A binder for this site on YlyA, an uncharacterized Bacillus subtilis protein, had to cover exposed leucines and aromatic rings on a largely helical surface while accommodating the glutamates and lysines between them. Burying nonpolar side chains is favorable, but stripping water from a nearby charge is costly unless it finds a partner.

The target sequence was: MNDQLTAIYTELLLMKEELQSRLFEYSCFQVSTSPQAAINQKQKATLIYHIKEELQDVLLALSKIENGTFGYCEETGAPIPLAKLAVLPTARTANDFLYSVQFEKKTLPIWKSTDIEYGQALYE

The starting antibody Fv was: VH: EVQLVQSGAEVKKPGESLKISCKGSGYNFTFAAIGWVRQMPGKGLEWMGIIYPGIGLTRYSPSFQGQVTISADKSITTAYLQWSSLKASDTAMYYCARTLTVVNNGLAHWGQGTLVTVSS VL: DIVMTQTPLSSPVTLGQPASISCRSSQSLGDFNLFNNLYWLQQRPGQPPRLLIYEVSKRFSGVPDRFSGSGAGTDFTLKISRVEAEDVGVYYCMQSIPGLSTFGGGTKVEIK

Residues were numbered sequentially along each chain, without an antibody numbering scheme. All structures and effects on binding were computed rather than measured. Each mutant was compared with the parent sequence, meaning the best design up to that point.

The first mutant combined heavy-chain L57->G with light-chain Q27->D. The leucine had rested against target L14, and the glutamine had grazed target F24. The pair was predicted to be detrimental to binding and was dropped. No reliable binding arrangement emerged. Losing the leucine's nonpolar surface was a plausible cost, but the added charge could also have contributed.

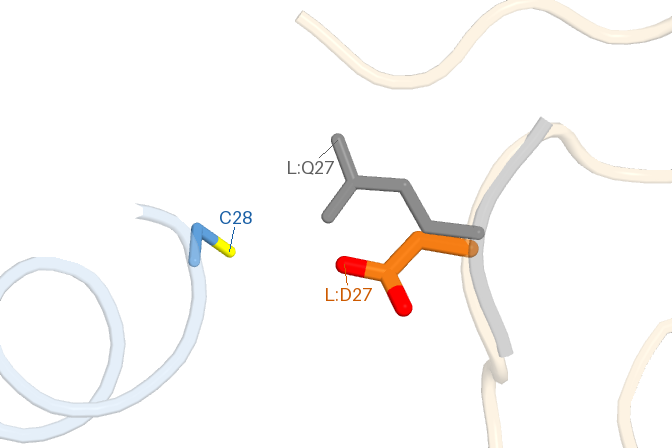
Light-chain Q27->D is shown near target C28, with the old binder overlaid on the new pose, the old side chain gray, the new one orange and the target blue. Each close-up shows one of several predicted models, with close polar atoms joined by dashes; a bond that most other predictions lack is treated as absent in the text.

Light-chain I97->W enlarged a residue that had only brushed target F24. It was predicted to preserve affinity, and the parent sequence stood. The tryptophan reached target Q20 and L23, while the antibody shifted and lost contacts with target Y9 and K52. The gains and losses may have cancelled.

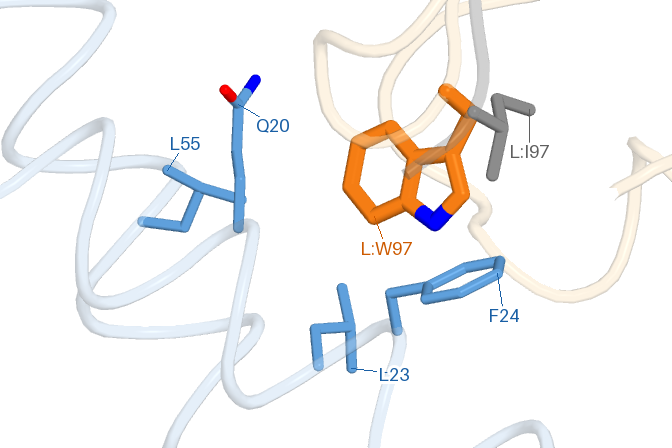
Light-chain I97->W is shown with target Q20, L23, F24 and L55, the old binder overlaid on the new pose.

Heavy-chain V102->Y and V103->D changed CDR-H3. The first valine had contacted target Y9 and E66, with backbone hydrogen bonds involving target K16 and E66; the second had lain against target K16, L59 and L62. This mutant was expected to bind far less tightly than the parent sequence and was discarded. It could not be placed reliably. A bulky ring may have crowded the site, or a carboxylate may have been poorly suited to the leucines.

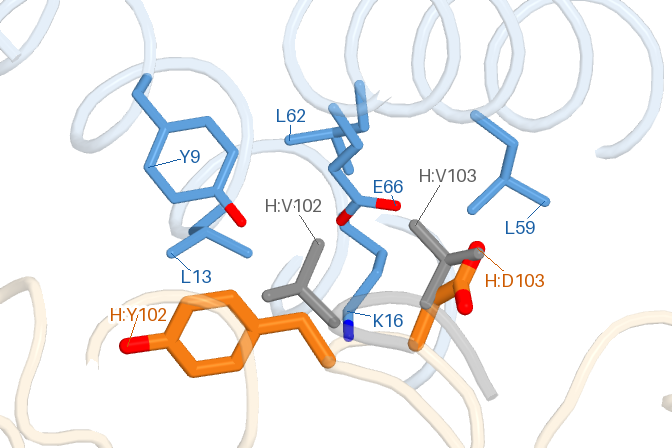
Heavy-chain V102->Y and V103->D are shown with target Y9, L13, K16, L59, L62 and E66.

Light-chain D31->Q and P98->R replaced an aspartate salt-bridged to target K52 and a proline lying against target S21 and F24. Predicted association was favored over that of the parent sequence, and both mutations were kept. In a shifted pose, the glutamine made a backbone hydrogen bond with target S27, the arginine lay along target Q20, S21 and F24, and light-chain F32 also reached target F24. Better coverage of that ring may have helped, though neither mutation could be credited separately.

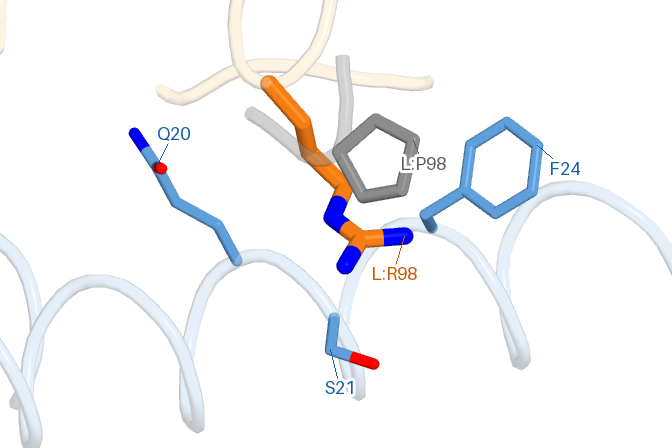
Light-chain P98->R is shown with target Q20, S21 and F24.

Light-chain I97->V shortened a side chain that now sat against target F24. Computed binding deteriorated sharply, so the isoleucine stayed. No dependable pose emerged to explain why removing one carbon cost so much in this background.

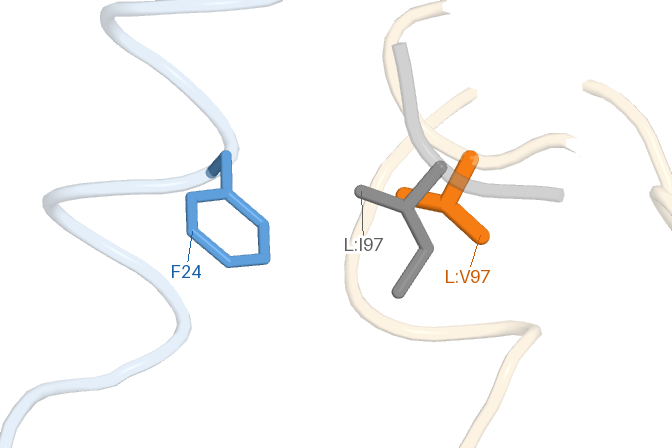
Light-chain I97->V is shown beside target F24.

Light-chain L34->P altered a CDR-L1 leucine that had spanned target K52, L55, Q56 and L59. The mutant showed greatly reduced predicted binding and was set aside. Its placement was uncertain. Proline has less reach than leucine and restricts the backbone, which this parent sequence may have been unable to accommodate.

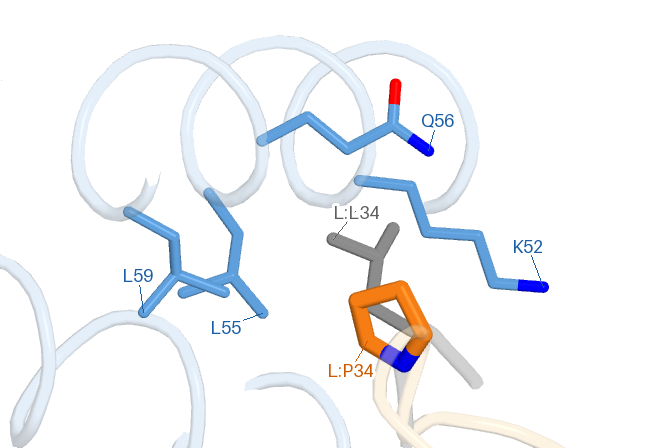
Light-chain L34->P is shown with target K52, L55, Q56 and L59.

Heavy-chain T30->D was then combined with light-chain L34->P and I97->V. The threonine had grazed target Y9, the leucine had covered target K52, L55, Q56 and L59, and the isoleucine had met target F24. The combination was predicted to be probably detrimental and was not kept. The aspartate only skimmed target M1 and Y9, the proline retained target L55 and Q56, and the valine still reached target F24. The proline's smaller footprint may have gone uncompensated here.

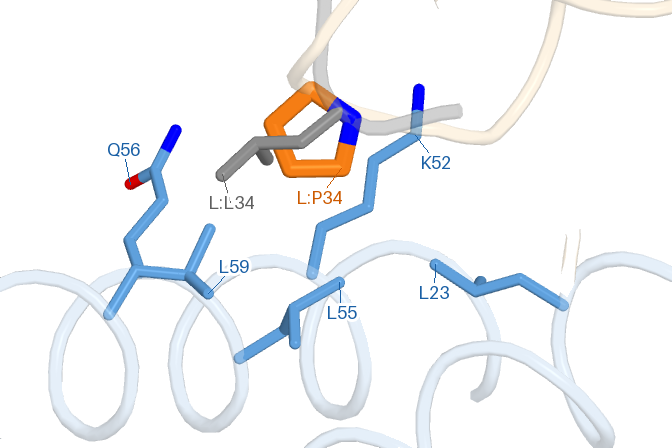
Light-chain L34->P is shown among target L23, K52, L55, Q56 and L59.

Light-chain G30->Q added a side chain where glycine had made only glancing contact with target K52. It was predicted to reduce affinity greatly, and glycine was retained. No trustworthy pose was found. Glycine permits backbone angles that other residues resist, so the mutation may have distorted CDR-L1.

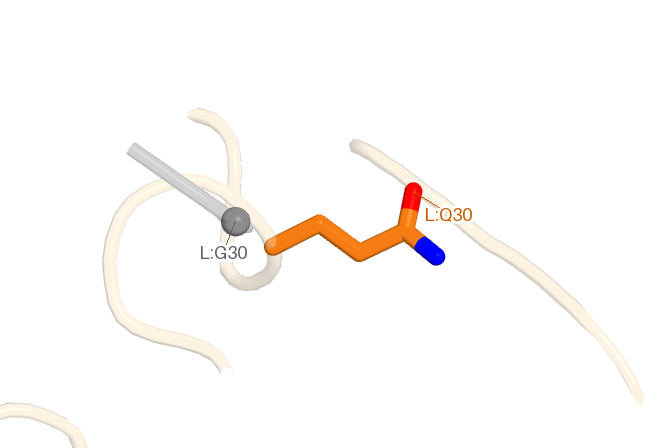
Light-chain G30->Q is shown with no target residue close enough to draw.

Another mutant joined heavy-chain T30->D and I55->P to light-chain L34->P. The threonine had brushed target Y9, the isoleucine had rested on target L13 and L14, and the leucine had spanned target K52, L55, Q56 and L59. It was expected to bind more tightly than the parent sequence, and all three mutations were carried forward. The antibody shifted, placing the aspartate against target M1, heavy-chain P55 against target Y9 and T10, and light-chain P34 against target L55. Heavy-chain Y52 and L57 took over target L13. This rearrangement may have accommodated the light-chain proline, although no mutant tested heavy-chain I55->P alone.

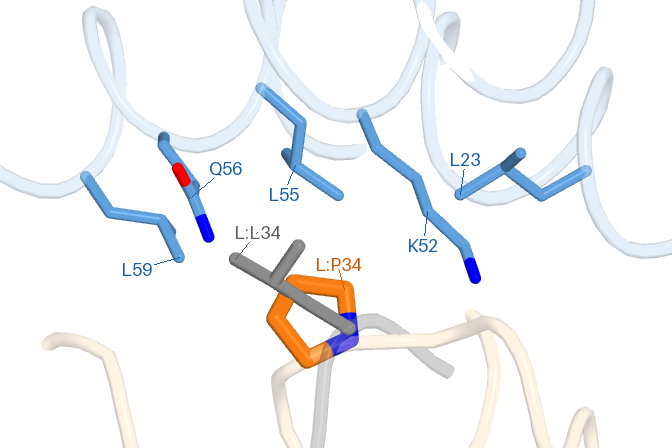
Light-chain L34->P is shown facing target L23, K52, L55, Q56 and L59.

Heavy-chain D30->M replaced the aspartate lying against target M1. Modelled association was on par with that of the parent sequence, which was retained. Methionine touched the same residue, suggesting that this contact did not require a negative charge.

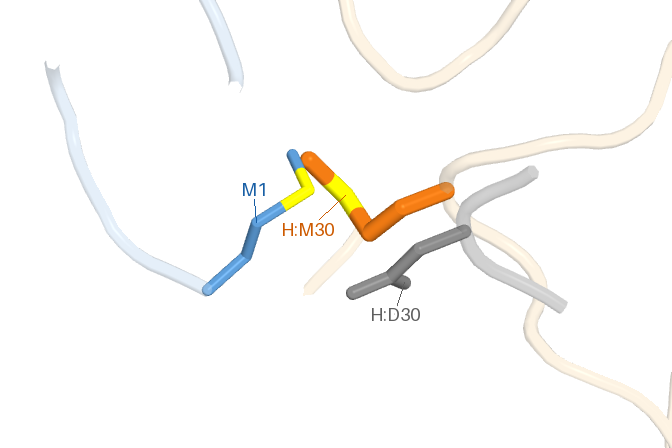
Heavy-chain D30->M is shown beside target M1.

Heavy-chain D30->T and F31->L came with light-chain R98->P. The aspartate had touched target M1, and the arginine target S21 and F24. The phenylalanine had nestled among target M1, L5, Y9 and I65, with a backbone hydrogen bond to that tyrosine. Predicted binding deteriorated severely, and the mutant was dropped. It had no reliable pose. Leucine may have filled the nonpolar patch less well than the ring, but the two accompanying reversions prevented a clean assignment.

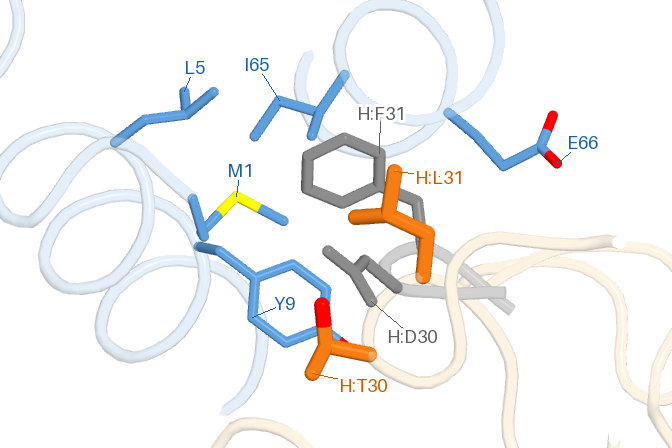
Heavy-chain F31->L and D30->T are shown with target M1, L5, Y9, I65 and E66.

Heavy-chain R59->I was tested with light-chain P34->L and R98->A. The heavy-chain arginine had formed a salt bridge with target E17, the proline had touched target L55, and the light-chain arginine had lain against target S21 and F24. The mutant showed reduced computed binding and was not adopted. Isoleucine still touched target E17 but could not pair with its charge, and alanine met target Q20 and F24. Leucine regained target K52, Q56 and L59, which perhaps could not offset the loss of the arginines.

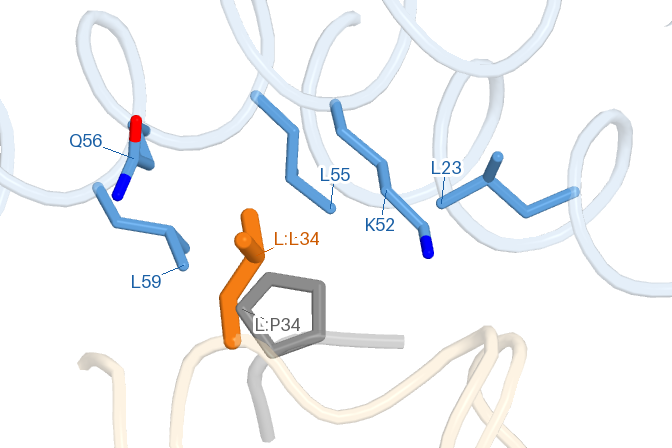
Light-chain P34->L is shown with target L23, K52, L55, Q56 and L59.

Light-chain F35->A and R98->H replaced a ring contacting target Q20 and L59 and the arginine contacting target S21 and F24. Together they were predicted to be neutral, leaving the parent sequence unchanged. Alanine made no persistent contact, while histidine lay against target Q20, S21 and F24. Neither original side chain appeared indispensable, although one mutation could have masked the other.

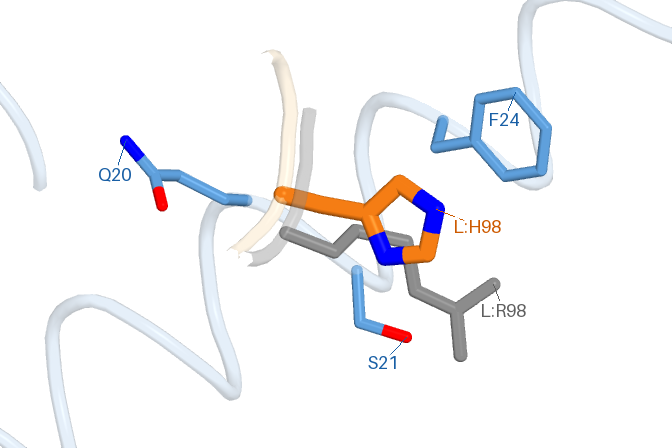
Light-chain R98->H is shown with target Q20, S21 and F24.

Light-chain I97->V was tried in the current parent sequence, where isoleucine still met target F24. It was predicted to preserve affinity and was not carried forward. Valine kept that contact, while light-chain Q31 reached target Y123 and E124, and light-chain F32 reached target A121. The contrast with its earlier large penalty suggested that the effect depended on the surrounding sequence and pose.

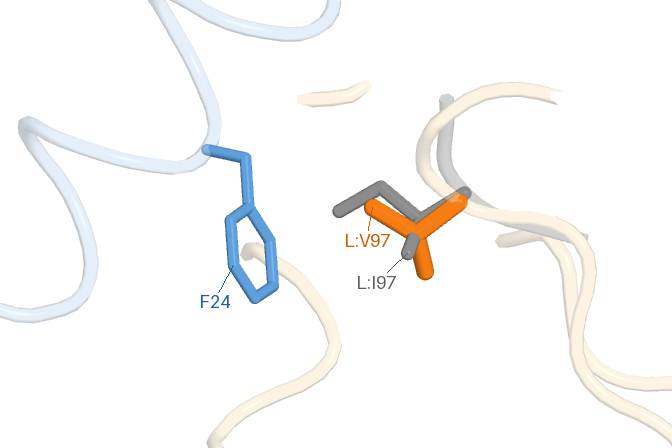
Light-chain I97->V is shown next to target F24.

Heavy-chain A32->S added a hydroxyl to a CDR-H1 residue that had only skimmed target Y9. The mutant was expected to bind more tightly and became the parent sequence. Serine touched target Y9 just as lightly, so the contacts did not explain the gain.

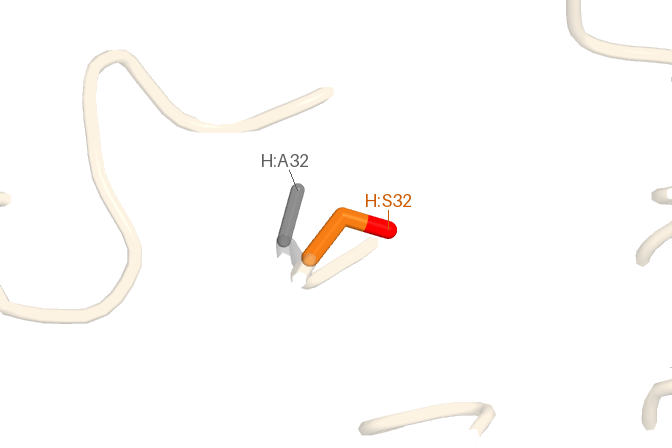
Heavy-chain A32->S is shown with no target residue near enough to draw.

Light-chain F35->L exchanged the ring resting on target L59 for a branched aliphatic side chain. Predicted association was slightly favored over that of the parent sequence, and the mutation was kept. Leucine maintained the contact, and light-chain R98 gained a hydrogen bond to target S21, while heavy-chain Y52 lost one to target K16. The smaller side chain may have fitted a little more comfortably.

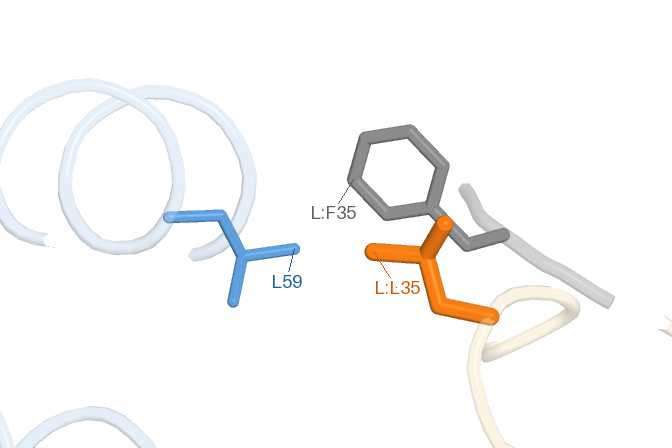
Light-chain F35->L is shown beside target L59.

Light-chain I97->Y put an aromatic residue where isoleucine had contacted target F24. Computed binding remained comparable, and the parent sequence stood. Tyrosine lay against target F24 and hydrogen-bonded to its backbone, but light-chain I2 lost contact with that residue and light-chain R98 lost its bond to target S21. The exchange apparently brought no net benefit.

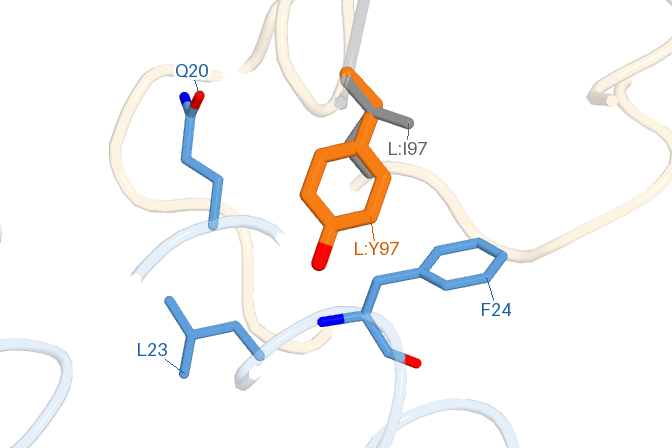
Light-chain I97->Y is shown with target Q20, L23 and F24.

The best design overall carried heavy-chain T30->D, A32->S and I55->P with light-chain D31->Q, L34->P, F35->L and P98->R. It was predicted to bind far better than the start, with a confidently modelled interface.

Its sequence was: VH: EVQLVQSGAEVKKPGESLKISCKGSGYNFDFSAIGWVRQMPGKGLEWMGIIYPGPGLTRYSPSFQGQVTISADKSITTAYLQWSSLKASDTAMYYCARTLTVVNNGLAHWGQGTLVTVSS VL: DIVMTQTPLSSPVTLGQPASISCRSSQSLGQFNPLNNLYWLQQRPGQPPRLLIYEVSKRFSGVPDRFSGSGAGTDFTLKISRVEAEDVGVYYCMQSIRGLSTFGGGTKVEIK

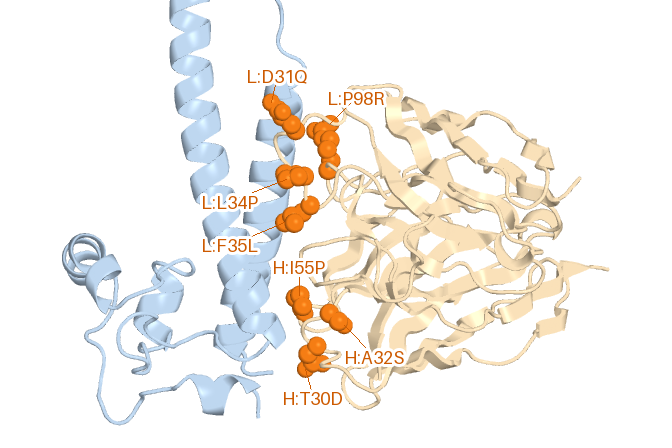
The whole final complex is shown with the target pale blue, the binder pale orange and side chains that differ from the start as orange spheres.

The predictions favored broad nonpolar coverage with a few well-placed polar partners. That meant an aromatic heavy-chain F31 among target M1, L5, Y9, I65 and Y123, and heavy-chain Y52, P55 and L57 covering target Y9, T10, L13 and L14. Compact, nonpolar heavy-chain V102 and V103 together covered target Y9, L59 and L62, with a backbone hydrogen bond to target E66, while positive heavy-chain R59 paired with target E17. These preferences rested on modelled contacts and combined mutations, whereas serine at heavy-chain position 32 was favored on its own.

Light-chain I2, Q27, I97 and R98 surrounded target F24, with the arginine also hydrogen-bonding to target S21. The ring of light-chain F32 covered target L23, S27, I48 and K52, and leucine was mildly preferred at light-chain position 35 against target L59. Larger aromatics at light-chain position 97 offered no predicted gain.

The predictions argued against glutamine in place of light-chain G30, bulk and charge introduced together at the heavy-chain valines, and combinations that removed heavy-chain F31, L57 or R59. Light-chain P34 and V97 were tolerated only in some backgrounds, so the predictions favored judging each alongside the rest of the interface.